Designing a minibinder against a PqqD family protein from Methanothrix

The target is a PqqD family protein from Methanothrix, or possibly one domain of it: MDTKETIHKCSNIKRRDTGSHLILFSLDTGMLLEFNFTAKFIWDICDGRTVEDIQALYAQEFEIGMDDAKSDVEDIIQILKTKGYVS

The starting binder is a helical protein of 91 residues: QKRKQKEIIYFFQLLYDFAAENGSLTEDSLKQLKNVIDELENISEEEFEENIDEYVKLFKFFFRLSMKNADKKNKKEYEVLFKAFLKLIKQ

This is the structural model for those sequences.
């Protein structure tokens, strides 16, 4: 994954915050997706940031090493891209 | 089963949000819908399973009421939501 590439939220996504979970509903695909608190963090800070910046913020927020943060963020961003929530 | 109850609650909450945002339900109807959501959040998995058909009927009732009162521009959002709900309950 190109870590210099900037992430942008897609339009037509309805968001509901349940406290510890995030619910995203795509009006384009009809897909409902539930995210835990780590994916919620990424969604809330990802718009307009590079993957590299997201990884740094994630590692700081959850107090983990950069290798683990890189893996977690790349997995979550890839899911969001594949499902049509970010570009 | 617990996953299905949770997802059905999410669909009720989304319907509430759509209707409140778009003005498609009266305050009284929104209160009734909120009461259904509160009930679903507090019943056991066993009670949910025993009454799932009634909750499906309630979703359809509030969906039809919302759709009836919806502006033309908002009807597509309700249709997308309803189709996704039907897909869930067929699983």
């Amino acid at each position: 994954m190109d870590t210099k590439e900037t992430i942008h939220k897609c339009s037509n996504i309805k968001r509901r915050d349940t406290g510890s979970h995030l619910i995203l509903f795509s009006l384009d695909t009809g897909m409902l997706l539930e995210f835990n608190f780590t994916a919620k963090f990424i969604w809330d800070i990802c718009d307009g940031r590079t993957v590299e910046d997201i990884q740094a913020l994630y590692a700081q927020e959850f107090e983990i090493g950069m290798d683990d943060a890189k893996s977690d963020v790349e997995d979550i961003i890839q899911i969001l891209k594949t499902k049509g929530y970010v570009s | 089963q617990k996953r299905k109850q949770k997802e059905i609650i999410y669909f009720f909450q989304l319907l509430y949000d759509f209707a409140a945002e778009n003005g498609s339900l009266t305050e009284d109807s929104l209160k009734q819908l909120k009461n259904v959501i509160d009930e679903l959040e507090n019943i056991s998995e066993e009670e949910f399973e025993e009454n799932i058909d009634e909750y499906v009927k309630l979703f359809k009732f509030f969906f039809r009421l919302s759709m009836k009162n919806a502006d033309k521009k908002n009807k597509k959002e309700y249709e997308v939501l309803f189709k996704a709900f039907l897909k869930l309950i067929k699983q």

The site is a stretch of the target's strands and their adjoining loops. It offers hydrophobic side chains, I23, F25, L27 and L32, along with the polar T18 and the charged K14, R16 and E34. The binder meets it with helices 1 and 4.

From helix 1, the binder's Y10 lies against the target's T18, I23, L32 and E34, while F11 touches L32, L14 touches F25, Q13 touches R16, and F18 touches K14 and L27. The binder's K6, D17 and E21 form salt bridges with E34, R16 and K14, respectively. From helix 4, E77, V80, L81 and A84 gather around the target's L27 and F25.

All structures and binding outcomes here are computed from models, not measured. Every mutation is in the binder, and we compare each design with the best so far, the incumbent.

We begin with F11Y/D17I, in helix 1, which is predicted to bind more weakly than the starting binder. Before the change, F11 rests on the target's L32 and D17 pairs with R16. Afterwards, the model cannot place the binder reliably, so we have no new contacts to read. Isoleucine cannot form a salt bridge, and tyrosine brings a hydroxyl toward a hydrophobic patch, but this pair cannot tell us which matters. We keep the starting binder.

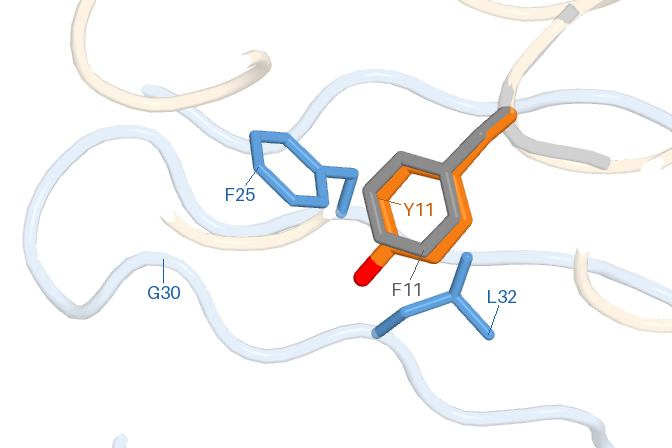
F11Y is shown near the target's F25, G30 and L32, with the old side chain gray, the new one orange and target residues blue. Only one of the repeated predictions is pictured each time, with dashes for its possible hydrogen bonds; the discussion ignores those that don't recur across predictions.

With E7R, also in helix 1, predicted binding is essentially unchanged. The glutamate has no lasting contact with the target, whereas the arginine forms a hydrogen bond to the backbone of the target's L32. An extra hydrogen bond need not be a net gain, perhaps because both partners must give up water to make it. The mutation is left behind.

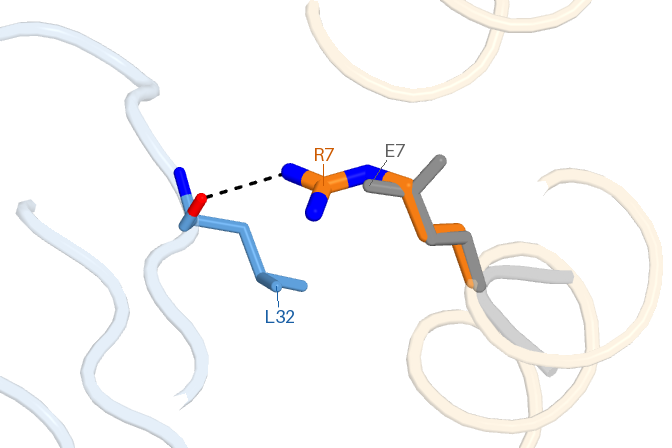
E7R is shown with the target's L32.

The next design, Q13M, is predicted to bind much more tightly. Glutamine and methionine both lie against the target's R16, so a change of partner does not explain it. The likely difference is in the quality of the packing. Arginine has a hydrocarbon stem and a flat charged head, and a flexible, nonpolar methionine can settle along them without a polar amide to satisfy. Methionine also favors a helix. Q13M becomes the incumbent.

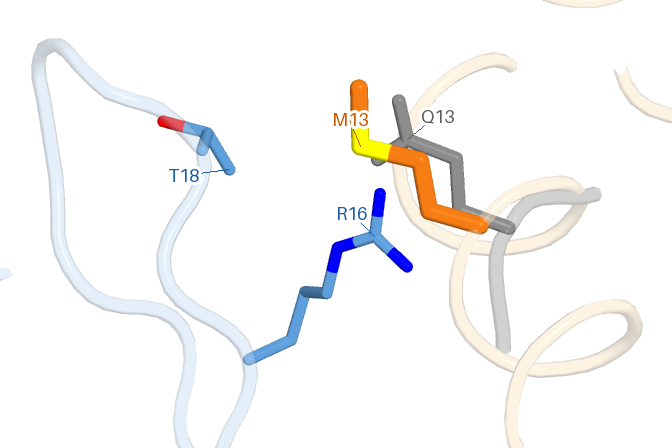
Q13M is shown beside the target's R16 and T18.

Adding K6R/F18M gives a design that is predicted to bind more tightly again. At binder position 6, arginine keeps the salt bridge that lysine makes with the target's E34, possibly with better geometry. At position 18, the incumbent's phenylalanine contacts the target's K14, F25 and L27, while methionine only grazes K14. So the big ring is dispensable in this setting, although we cannot say which mutation supplies the gain. Both are carried forward.

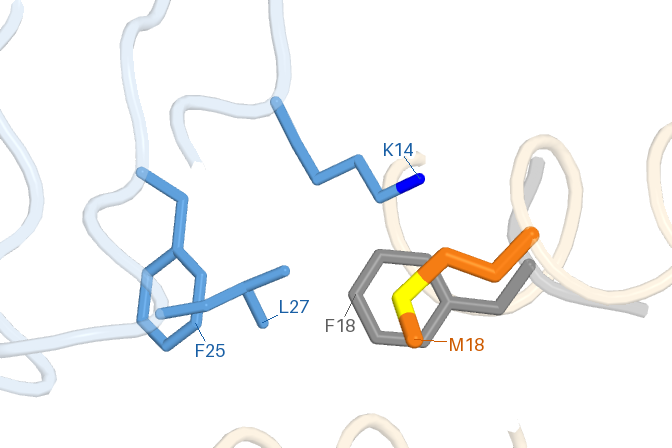
F18M is shown with the target's K14, F25 and L27.

Now take D17Q/V80H, one mutation in each contacting helix. The prediction is much weaker binding, and no dependable arrangement of the complex emerges. In the incumbent, D17 lies against the target's R16 and pairs with its charge, while V80 sits on F25 and L27. Glutamine removes the negative charge, and histidine puts a larger, polar ring at a hydrophobic contact. Either could be costly, and we take neither.

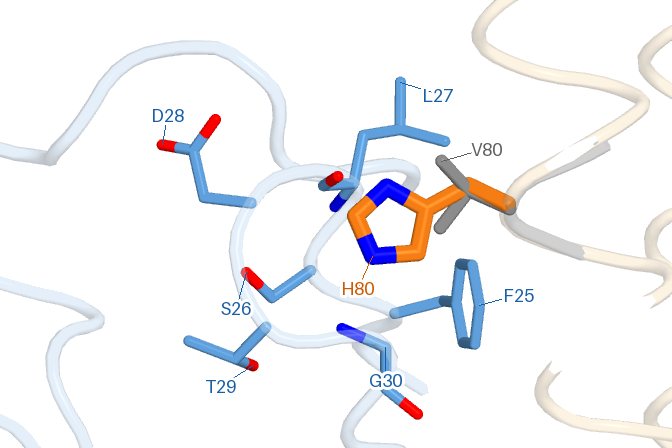
V80H, with the variant laid onto the earlier design's pose, is shown near the target's F25, L27 and G30.

For Y10M/F11Y, neighbors in helix 1, predicted binding is also much weaker. Methionine at position 10 still reaches the target's I23, L32 and E34, but it loses the contact with T18 and the tyrosine's hydrogen bond to E34. At position 11, the incumbent's phenylalanine touches both F25 and L32, and tyrosine keeps only L32. The binder's L14 picks up a contact with I23, which evidently does not compensate. The incumbent stays.

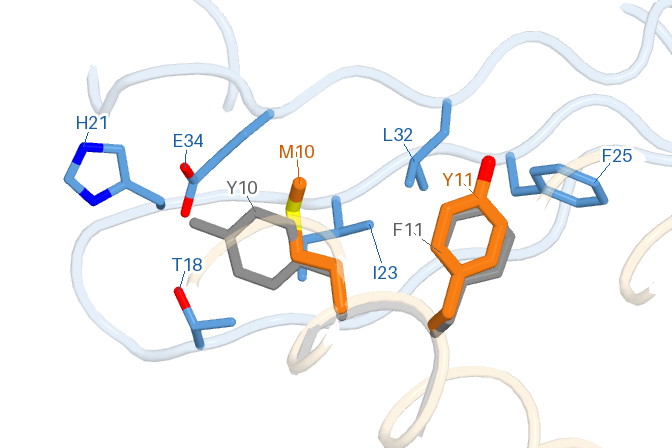
Y10M and F11Y are shown among the target's T18, I23, F25, L32 and E34.

The design F11Y/A84V is predicted to bind more weakly. In helix 4, valine keeps alanine's contact with the target's F25 and also reaches G30, and the binder's M18 now touches F25 too. Meanwhile Y11 again holds L32 but loses F25. One possibility is that the branched valine, which is bulkier and less suited to a helix, shifts the packing around F25. Despite the added contacts, the design is set aside.

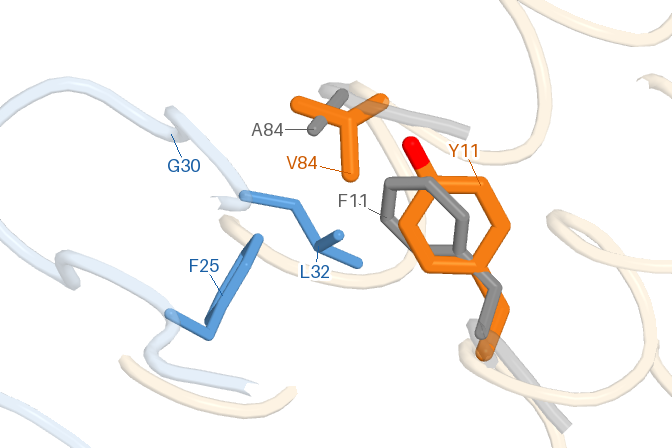
A84V and F11Y are shown with the target's F25, G30 and L32.

R6M/M13E, in helix 1, is predicted to bind much more weakly. Methionine at position 6 gives up the salt bridge with the target's E34 and finds no steady partner. At position 13, the incumbent's methionine touches R16 and T18; glutamate stays against R16 and forms a salt bridge with it, but loses T18. The binder's D17 already offers R16 a negative charge, so a second may be worth less than the nonpolar packing it replaces. The two effects cannot be separated here, and we retain R6 and M13.

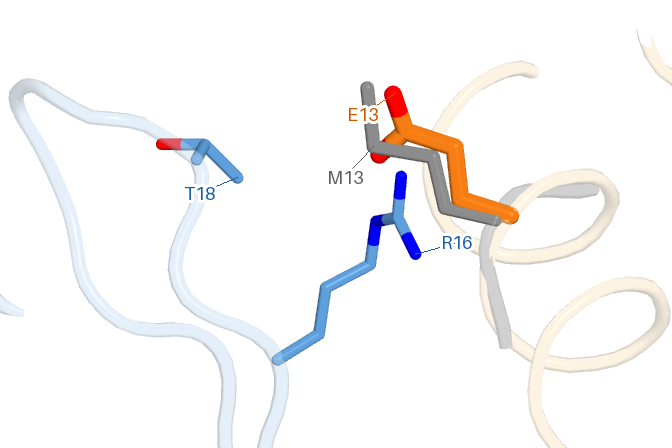
M13E is shown beside the target's R16 and T18.

With F11Q/L81Y, we again get a prediction of much weaker binding, this time without a trustworthy structure of the complex. Both original residues, F11 in helix 1 and L81 in helix 4, contact the target's F25, and F11 also covers L32. Glutamine takes away an aromatic surface, while tyrosine needs more room than leucine. Together they plausibly disrupt the hydrophobic cluster, and neither is kept.

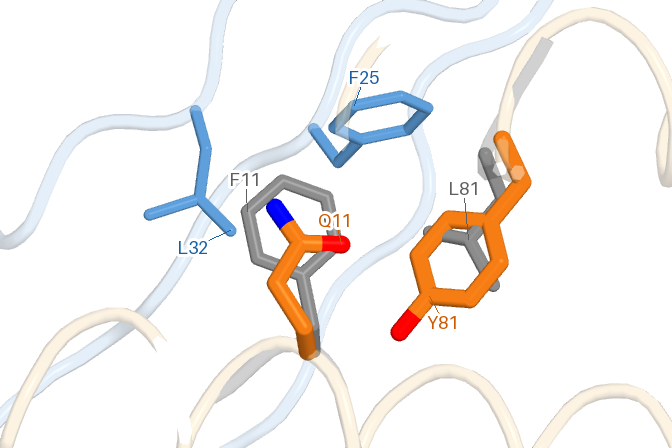
F11Q and L81Y are shown near the target's F25 and L32.

Next comes Y10H/E77P, where predicted binding becomes much weaker and the binder's position is left uncertain. In the incumbent, Y10 spans the target's T18, I23 and L32 and hydrogen-bonds to E34, while E77 touches L27 and forms a salt bridge with K14. Histidine is shorter and more polar than tyrosine. Proline has no backbone amide hydrogen and may distort helix 4. With two plausible causes, we blame neither alone, and the incumbent stands.

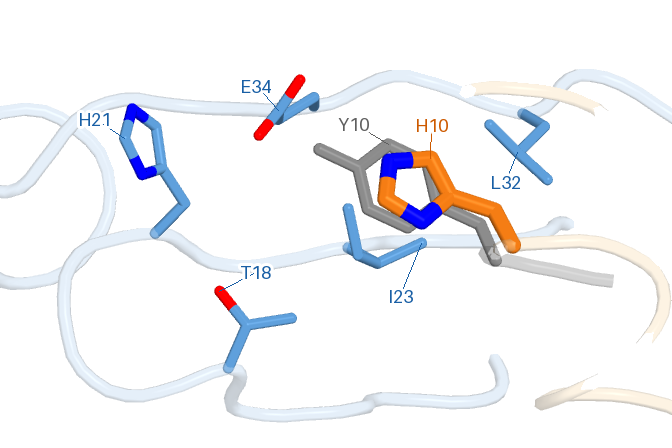
Y10H is shown among the target's T18, I23, L32 and E34.

L14F/L81W is predicted to bind much more weakly as well. The two leucines, from helices 1 and 4, both lean on the target's F25. With aromatic rings in their place, the model finds no convincing way to seat the binder. Both replacements are hydrophobic, so the likely trouble is size and shape, either against the target or between the binder's own helices. The leucines remain.

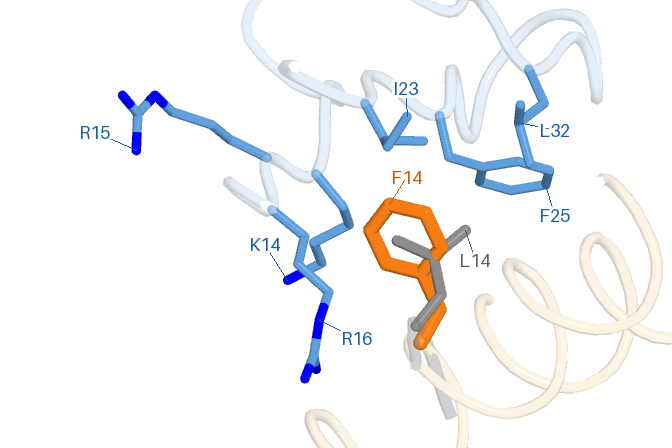
L14F is shown with the target's R16, I23, F25 and L32.

Then we have F11Y on its own, and it is predicted to bind about as tightly as the incumbent. Tyrosine contacts the target's F25 and L32, just as phenylalanine does, so the hydroxyl appears to be tolerated. This changes how we read the earlier pairs. The losses with Y10M and A84V, made on this same incumbent, probably come from those mutations or from their combination with tyrosine. More tentatively, the same goes for D17I. With nothing gained, F11 stays.

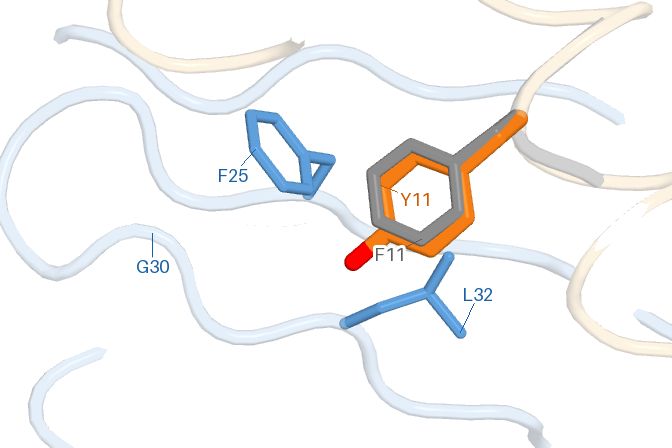
F11Y is shown with the target's F25, G30 and L32.

E79K, in helix 4, leaves predicted binding about where it is. Neither glutamate nor lysine makes a persistent contact with the target. Although its neighbor V80 is in the interface, this position seems to face away, which would explain why reversing its charge matters so little. We do not adopt it.

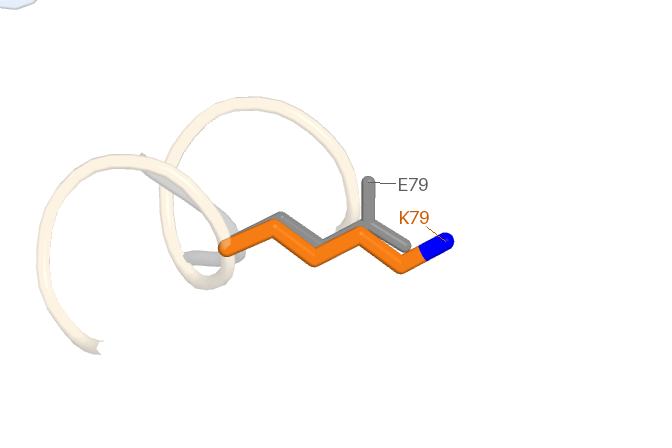
E79K is shown, with no target residue close enough to be drawn.

The pair N51K/E77D is predicted to bind more tightly. Position 51, in helix 3, has no steady contact with the target before or after. At position 77, the shorter aspartate still touches the target's L27 but loses glutamate's salt bridge with K14. These contacts do not explain the improvement, and we cannot assign it to either mutation. They do suggest that this salt bridge is expendable. The design becomes the incumbent, with both mutations.

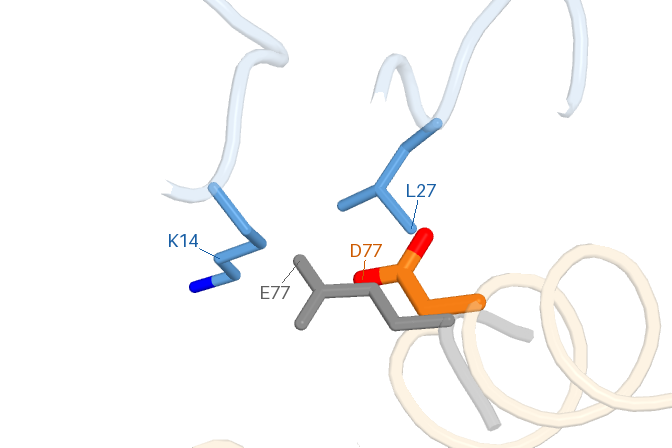
E77D is shown near the target's K14 and L27.

For E45V/E79K, the prediction shows no appreciable change in binding. The positions lie in helices 3 and 4, and neither engages the target with its old or new side chain. The binder becomes more positively charged, yet that alone seems to buy nothing. The incumbent is unchanged.

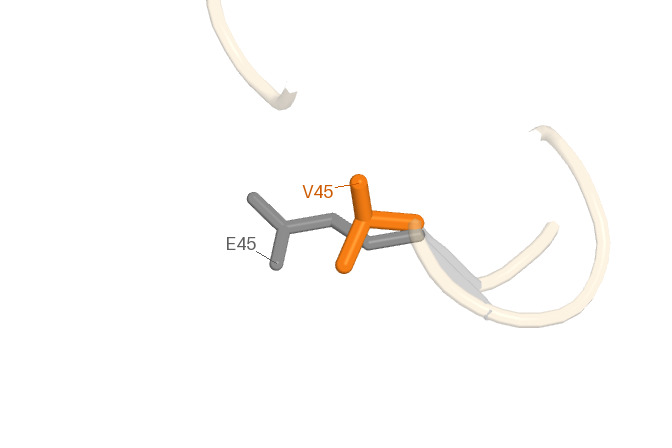
E45V is shown, with no target residue near enough to appear.

F11Y, now made on the incumbent carrying N51K/E77D, is predicted to bind about equally well. Once more, either ring rests on the target's F25 and L32. That agreement across two backgrounds supports the idea that the aromatic ring does the work and the hydroxyl adds little. We keep phenylalanine.

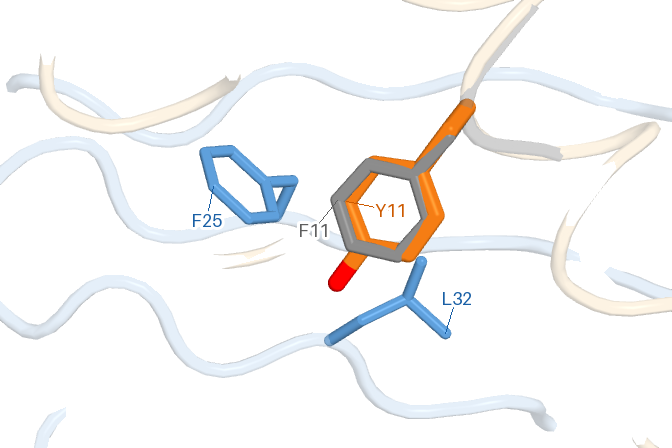
F11Y is shown beside the target's F25 and L32.

The best design overall is therefore K6R/Q13M/F18M/N51K/E77D. Its interface is modeled with confidence, and it is predicted to bind much more tightly than the starting binder.

Its sequence is: QKRKQREIIYFFMLLYDMAAENGSLTEDSLKQLKNVIDELENISEEEFEEKIDEYVKLFKFFFRLSMKNADKKNKKDYEVLFKAFLKLIKQ

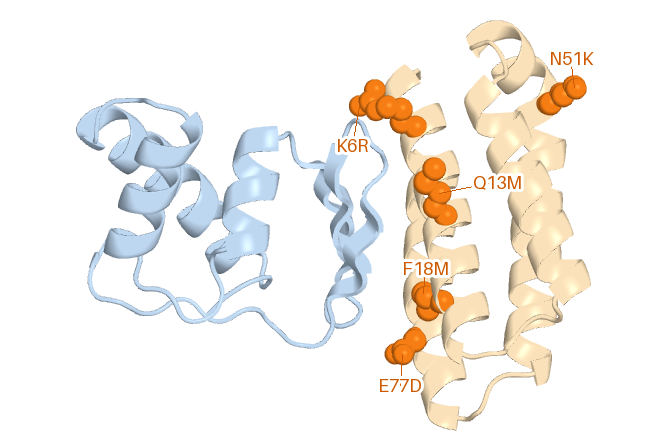
The whole final complex is shown with the target pale blue, the binder pale orange and the side chains that differ from the start as orange spheres.

So what does this target want? The predictions favor a closely fitted hydrophobic cluster around its F25, L27 and L32. On the binder, that means phenylalanine or tyrosine at 11, leucines at 14 and 81, valine at 80 and a small alanine at 84. Beside this cluster, they favor tyrosine at 10, covering the target's T18, I23 and L32 and hydrogen-bonding to E34. Methionine at 13, against R16 and T18, gives the clearest predicted gain from a single mutation.

Around the edge, the favored design matches the target's charges, with the binder's R6 facing E34, D17 facing R16 and E21 facing K14, though E21 is never varied. Methionine at 18 and aspartate at 77 are accommodated, while charge changes at 45 and 79 make little predicted difference.

The predictions argue against crowding the target's F25 with larger side chains, putting strongly polar groups into the hydrophobic cluster, replacing Y10, removing the charges at 6 and 17, or placing proline in helix 4. Those warnings come from paired mutations, so each is provisional. On this surface, the predictions reward side chains that fit, and an added contact alone is no promise of tighter binding.